Minibinder design against a Nitrososphaerota D-glucuronyl C5-epimerase C-terminal domain-containing protein

The target was a D-glucuronyl C5-epimerase C-terminal domain-containing protein from Nitrososphaerota, possibly just one domain of it.

Target sequence: MQIFLKGNSASALAQAEGIYLLVRAHNITGDERYLAEAKKAFGAFMVDYDNGGVASEEGRDSIFLQLLAKPGFQKTYVLNGHTNSLLYIWKYYEYTHDYRALIVFGKGINWLVSNLYKYDAGDWSYYDQMGNRARDNYHLGHVMQLSKLYEITGEPALKEYSDRFAAYAKEGL

Starting minibinder: DSDRGRSEKEEIILRLVEPAMRRMRKFFRDIADHHDDDDDYDDVEEFAYWIESVIQKVLKLIK

This is the structural model for those sequences.
Amino acid sequence: MQIFLKGNSASALAQAEGIYLLVRAHNITGDERYLAEAKKAFGAFMVDYDNGGVASEEGRDSIFLQLLAKPGFQKTYVLNGHTNSLLYIWKYYEYTHDYRALIVFGKGINWLVSNLYKYDAGDWSYYDQMGNRARDNYHLGHVMQLSKLYEITGEPALKEYSDRFAAYAKEGL
Amino acid sequence: DSDRGRSEKEEIILRLVEPAMRRMRKFFRDIADHHDDDDDYDDVEEFAYWIESVIQKVLKLIK
């Protein structure tokens, strides 16, 4: 098996998905090389965006997981990139009990609780913080992802915004 | 020979995972080498969607 990451990751979501694939390969085969690679690859979430990692420090205990992670380029704050990364990171945690994943997850949830209001267009959800409204499929994705994160965390803001975005879909679809 | 079907399923799943890891490694290198980010955003979004489809195929075979 080839180690797929020796340098910087270009995407939090793609990184989290790749790590989950390695976890599933370990589960199927029992080959410890897959798990070792997953744990090594997880390190990209511990490195700040400006240093080649995928996580933007957004306050003391708050991070955003960037869909496109390329040092020197504008951070776009694509919501589904963050929420889906957190869901995959939680699955990784459930399998490995790697406490780094719990720390990253918690900081990512803190960001959502404080910043989800920025994705409320008043009648729909935003895709990112660049002024782009979410296409229908991505808007429905936000509803589902926030609901799943609420089921994990119990954080009221996640349910509030999931319900609000669901109500928008009933009126606008 | 009850294990043969399981061994074949395992091999099929790894034929999904191994190429995806190689493609991801190449993709990350390609993004890092770009000087222009006009397409990088769309390329990453499309790649992440493709990886999710690989995940769903693997999950179907496990269950």
């Amino acid at each position: 098996m080839q180690i797929f990451l020796k340098g910087n990751s270009a995407s939090a979501l793609a990184q989290a998905e790749g790590i989950y694939l390695l976890v599933r390969a370990h589960n199927i085969t029992g080959d410890e090389r897959y798990l070792a690679e997953a744990k090594k690859a997880f390190g990209a979430f511990m490195v700040d965006y400006d240093n080649g990692g995928v996580a933007s420090e957004e306050g003391r205990d708050s991070i955003f997981l960037q869909l496109l992670a390329k040092p020197g380029f504008q951070k776009t704050y694509v919501l589904n990139g963050h929420t889906n990364s957190l869901l995959y990171i939680w699955k990784y945690y459930e399998y490995t009990h790697d406490y780094r994943a719990l720390i990253v997850f918690g900081k990512g949830i803190n960001w959502l609780v404080s910043n989800l209001y920025k994705y409320d267009a008043g009648d729909w959800s935003y895709y990112d913080q660049m002024g782009n409204r979410a296409r229908d499929n991505y808007h429905l994705g936000h509803v589902m992802q926030l609901s799943k994160l609420y089921e994990i965390t119990g954080e009221p803001a996640l349910k509030e915004y999931s319900d609000r975005f669901a109500a928008y879909a009933k009126e606008g679809l | 020979d009850s294990d043969r079907g399981r061994s074949e399923k395992e091999e099929i799943i790894l034929r999904l995972v191994e190429p995806a890891m190689r493609r991801m490694r190449k993709f990350f290198r390609d993004i890092a080498d770009h000087h222009d980010d006009d397409d990088d955003y769309d390329d990453v979004e499309e790649f992440a969607y493709w990886i999710e489809s690989v995940i769903q195929k693997v999950l179907k075979l496990i269950k």

All structures and binding effects described here were predicted by computation, and none was measured in an experiment.

The first mutant, L14W+F28W+D37I, was predicted to diminish binding greatly. Binder F28 had rested against target S9, A10 and A14, and binder D37 against target F73, while L14 had no stable partner. The mutant could not be placed reliably on the target. Tryptophan may have been too large at position 28, but the three swaps were not tested separately.

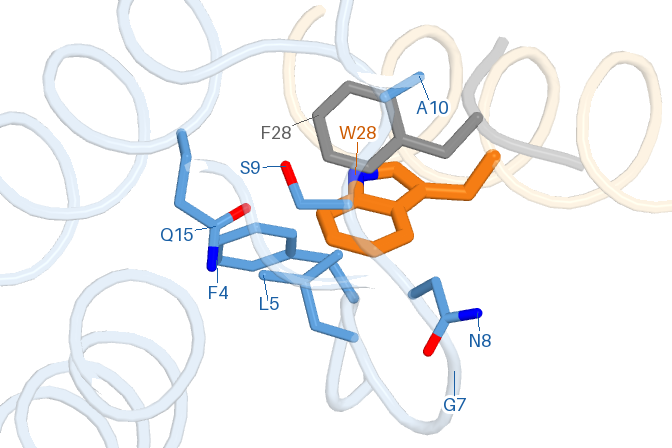
F28W overlaid on the earlier pose near target S9, A10 and Q15, with the old side chain gray, the new one orange and target residues blue. Dashes in these pictures mark polar contacts in a single prediction; the discussion ignores those that don't recur across predictions.

With V44Q, predicted binding was sharply reduced. V44, in the binder's second helix, had sat against target L67, and with glutamine there was no dependable model of the complex. A longer, polar side chain probably made a poor partner for the leucine.

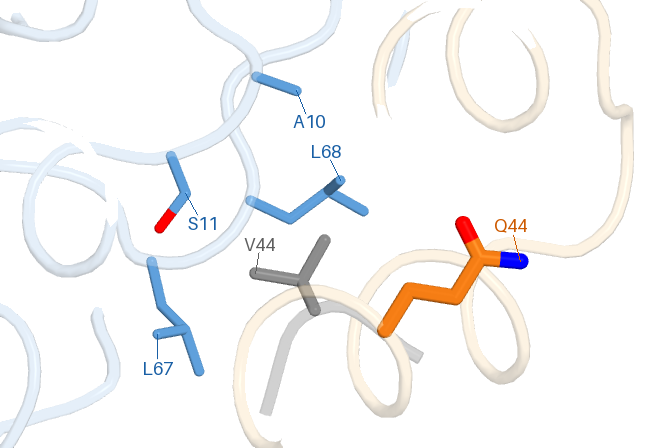
V44Q overlaid on the earlier pose, with target A10, S11, L67 and L68.

E10N+M21V+Y41D also left predicted binding much reduced. In the binder's first helix, E10 had touched target T29, and M21 had reached target G18, L21 and L22. In the second, Y41 had covered target T76 and V78. Shortening all three side chains plausibly removed packing surface, though the mutant's placement was too uncertain to show this.

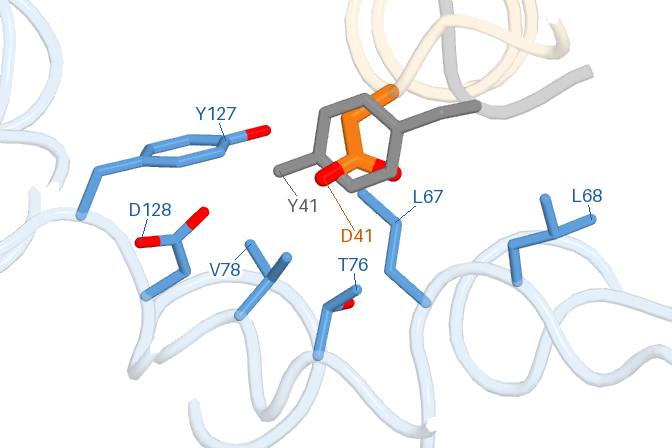
Y41D with target L67, L68, T76, V78 and Y127.

The single swap I31Y was predicted to diminish binding. Binder I31 had touched target A10 and K70 and made a backbone hydrogen bond to K70. Tyrosine kept both neighbors and added target L68, but the hydrogen bond disappeared. The ring may have nudged the backbone out of position, at a cost that extra packing here and elsewhere did not repay.

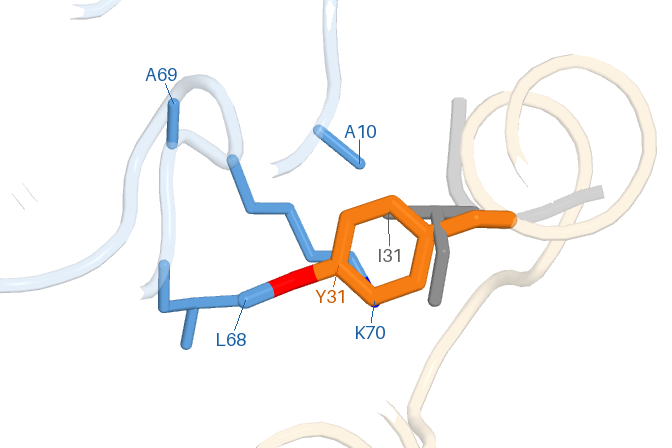
I31Y beside target A10, L68 and K70.

Predicted binding was improved by R25Q, which became the working design. In the first helix, R25 had hydrogen-bonded to target Q2 and leaned on target F4, whereas glutamine simply rested against Q2. These contacts did not explain the gain, although a shorter, neutral side chain may have been easier to accommodate there.

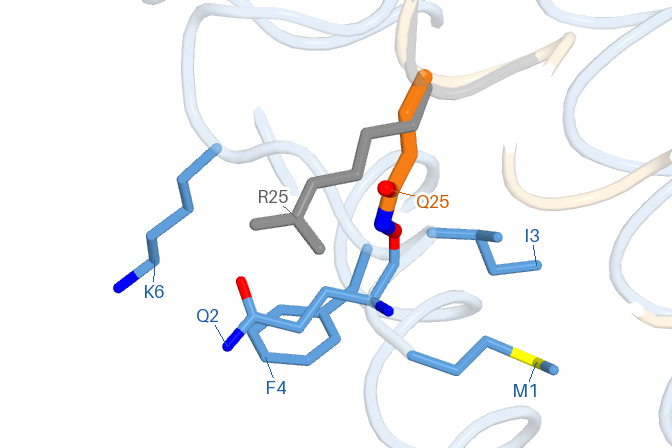
R25Q near target M1, Q2, F4 and K6.

Added to that design, E10L+L14E+M21F greatly reduced predicted binding. Binder positions 10 and 14 had no lasting contact before or after. F21 kept methionine's partners, target G18, L21 and L22, and added I3 and F4, but binder M24 lost target A14. The rigid ring may have fitted less well than flexible methionine, though the other swaps could have contributed.

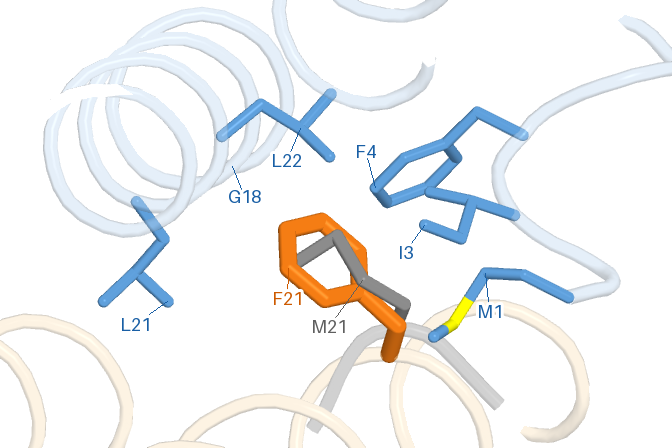
M21F among target I3, F4, G18, L21 and L22.

V44Q, now alongside Q25, was again predicted to diminish binding severely. Replacing the valine that met target L67 once more left the binder without a well-defined position, consistent with a preference for a small hydrophobic residue.

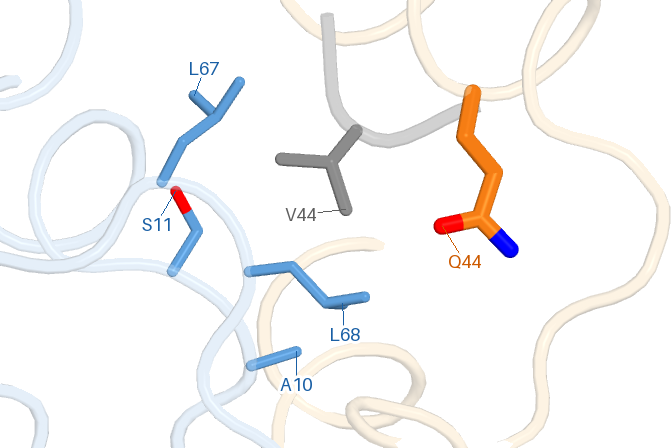
V44Q superimposed on the earlier pose near target S11, L67 and L68.

For D36V, predicted binding was greatly reduced. D36 lay in the loop between the binder's helices and had no persistent target partner, so contacts did not explain why the mutant lacked a credible bound position. Aspartate often stabilizes turns and the start of a helix, a role that branched valine may have been unable to fill.

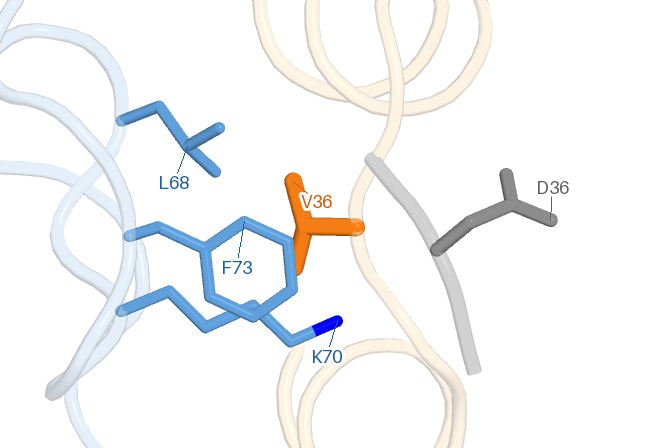
D36V overlaid on the earlier pose, with target L68, K70 and F73.

E18I brought a large reduction in predicted binding. Binder E18, in the first helix, had touched target M1 and hydrogen-bonded to target Y34. Isoleucine's side chain cannot accept a hydrogen bond from tyrosine, which may be why no reliable complex emerged.

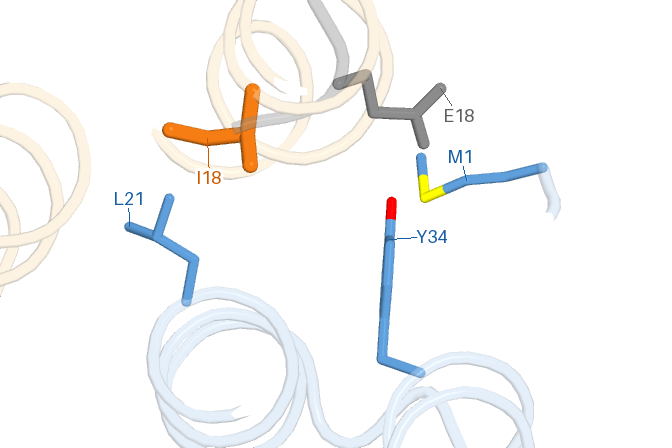
E18I superimposed on the earlier pose beside target M1, L21 and Y34.

I13V+D37L+F47L was predicted to boost binding, and all three swaps joined R25Q in the working design. Binder V13 kept target A25 and T29 while trading Y34 for I28. Binder L37 met target F73 as aspartate had, and L47 only grazed target A14, where phenylalanine had made fuller contact. Binder E45 gained target L67 but lost its hydrogen bond to target Y138. Leucine plausibly suited the aromatic ring of F73 better than a carboxylate did, but no single swap could be credited.

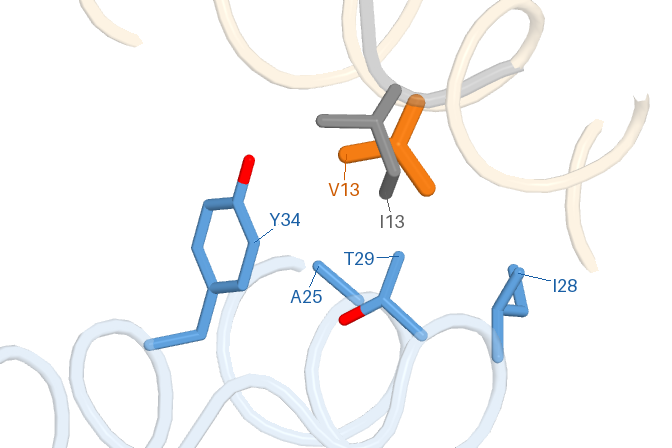
I13V with target A25, I28, T29 and Y34.

Against this new working design, H35P+W50T+V54T strongly reduced predicted binding. Binder H35 had brushed target K70 and F73, V54 had rested on target L21, and W50 had no regular partner. None of the replacements held a contact, and the binder shifted. Its D40 lost a salt bridge to target K70, while its Y41 and I51 left target L67 and E17, respectively. A stiffened loop or a second helix weakened by two threonines could have been responsible.

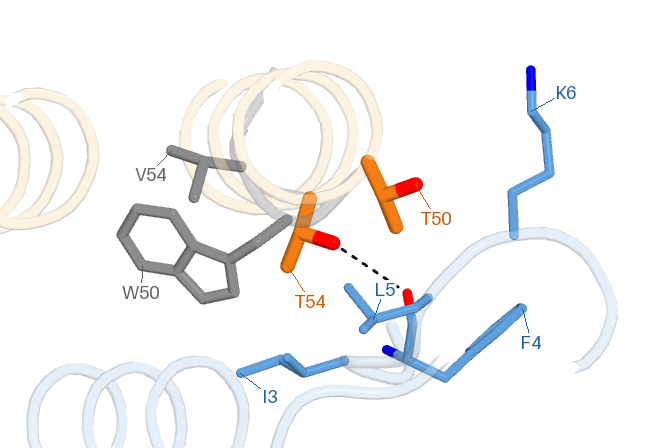
V54T and W50T near target I3, F4, L5 and K6, with the old binder overlaid on the new pose.

Predicted binding was heavily reduced in A20G+E45L+I55V. Binder E45 had hydrogen-bonded to target N80 and Y127, I55 had nestled among target E17, Y20, L21 and Y88, and A20 had skimmed target L21. The mutant gave no trustworthy complex. Each swap had a possible cost: leucine cannot make those bonds, valine fills less space, and glycine destabilizes helices.

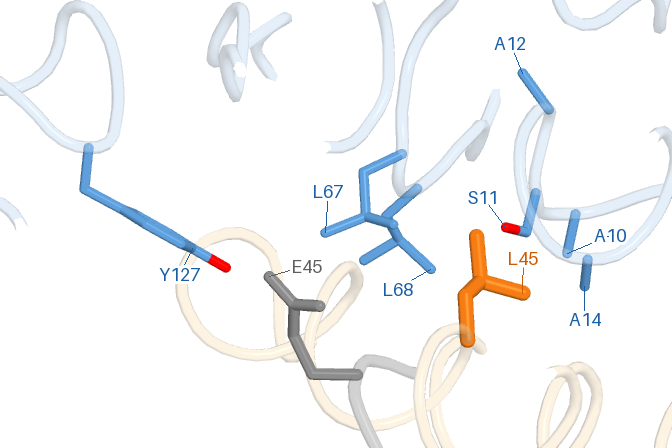
E45L overlaid on the earlier pose near target S11, L67, L68 and Y127.

V44Q, repeated on the current working design, was predicted to diminish binding. This time the glutamine could be placed, keeping target L67 and adding a hydrogen bond to target S11. However, binder Y41 lost target V78, and binder E45 lost target L67 and its bond to N80 while regaining the bond to Y138. Fitting the glutamine apparently disturbed its neighbors more than the new bonds were worth.

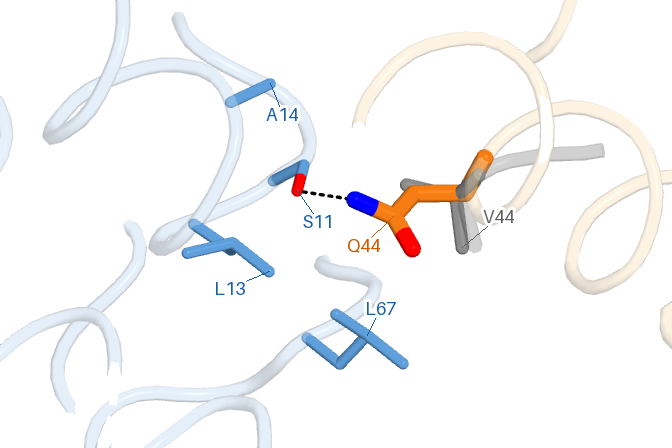
V44Q among target S11, L13, A14 and L67.

I51L reduced predicted binding by a wide margin. Binder I51 had lain against target A14 and E17, whereas leucine found no stable contact. The binder moved, bringing its F28 to target S11 but breaking the hydrogen bonds from its I31 to target K70 and its E45 to target N80. Since the two side chains are isomers, the position of the branch probably mattered.

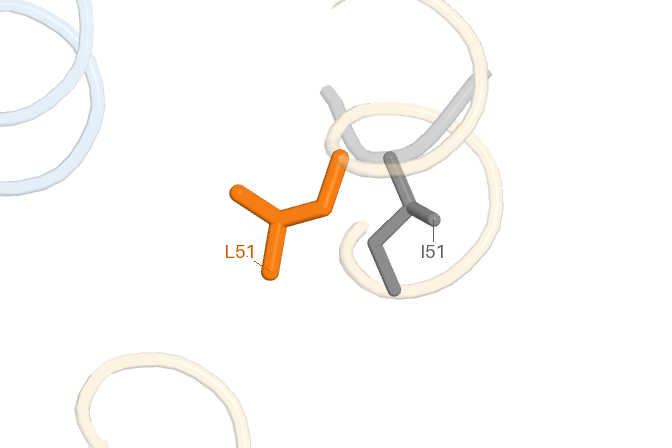
I51L, with the old binder overlaid on the new pose.

With A20L+D40W+Y41I, predicted binding was reduced. Binder L20 made fuller contact with target L21, and W40 lay against target L68 in place of the salt bridge to K70. Binder I41 touched target L68 and Y127 but gave up L67, V78 and the hydrogen-bonded T76. Two new links appeared, a backbone hydrogen bond from binder A32 to target K70 and a salt bridge from binder D42 to target R135. They seemingly did not make up for the losses.

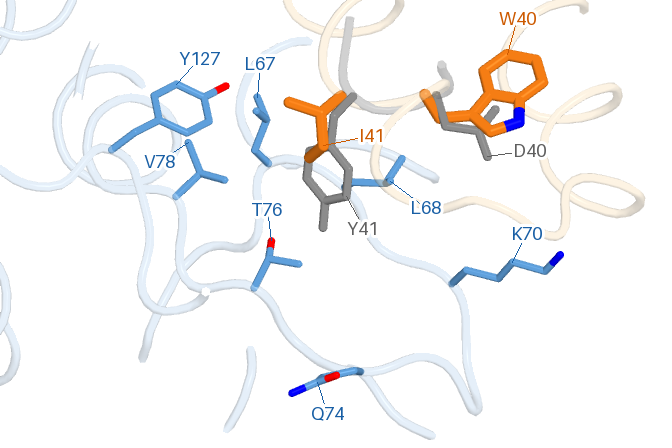
Y41I and D40W with target L68, K70, T76, V78 and Y127.

L47P+V58I+I62L was predicted to diminish binding drastically. Binder L47 had been in light contact with target A14, V58 had met target L21, and I62 had met target R24 and I28. No convincing bound arrangement remained. Proline probably disrupted the second helix, although its effect was not isolated.

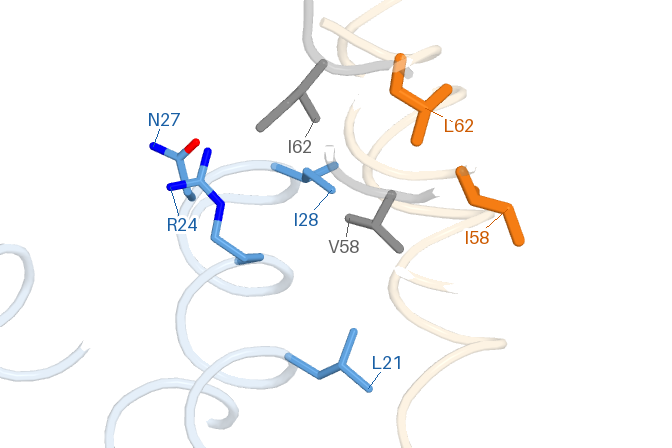
V58I and I62L superimposed on the earlier pose near target L21, R24 and I28.

The best design overall was I13V+R25Q+D37L+F47L, with improved predicted binding over the start and a confidently modelled interface.

Final sequence: DSDRGRSEKEEIVLRLVEPAMRRMQKFFRDIADHHDLDDDYDDVEELAYWIESVIQKVLKLIK

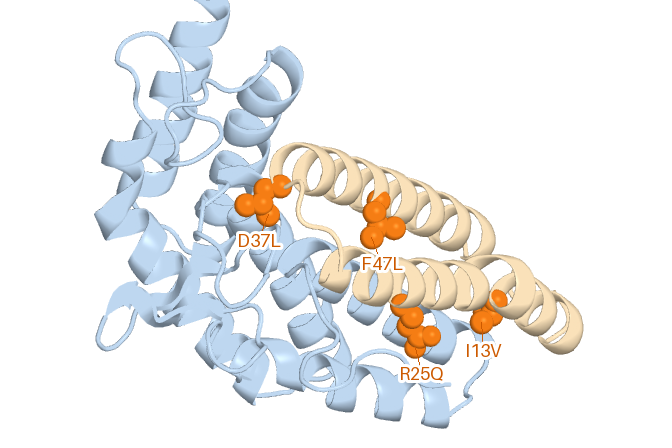
The whole final complex, with the target pale blue, the binder pale orange and side chains that differ from the start as orange spheres.

Taken together, the predictions favored two helices presenting closely fitted hydrophobic side chains to the target's helical surface from L13 to T29. Binder V13, V17, M21, M24 and F28 supplied one side, and A48, I51, V54, I55, V58, L59 and I62 the other. Single swaps supported isoleucine over leucine at 51, isoleucine over tyrosine at 31, and valine over glutamine at 44, facing target L67. Glutamine was preferred to arginine at 25, while V13, L37 and L47 were favored only as a set.

The best model also kept polar links to target loop and helix residues: binder D40 and the backbones of I31 and H34 to target K70, binder Y41 to target T76, and binder E45 to target N80 and Y127. The predictions disfavored hydrophobic replacements for binder E18 and D36, and combinations that introduced proline or glycine. They also went against bulkier side chains that gained contacts at the expense of existing packing or hydrogen bonds.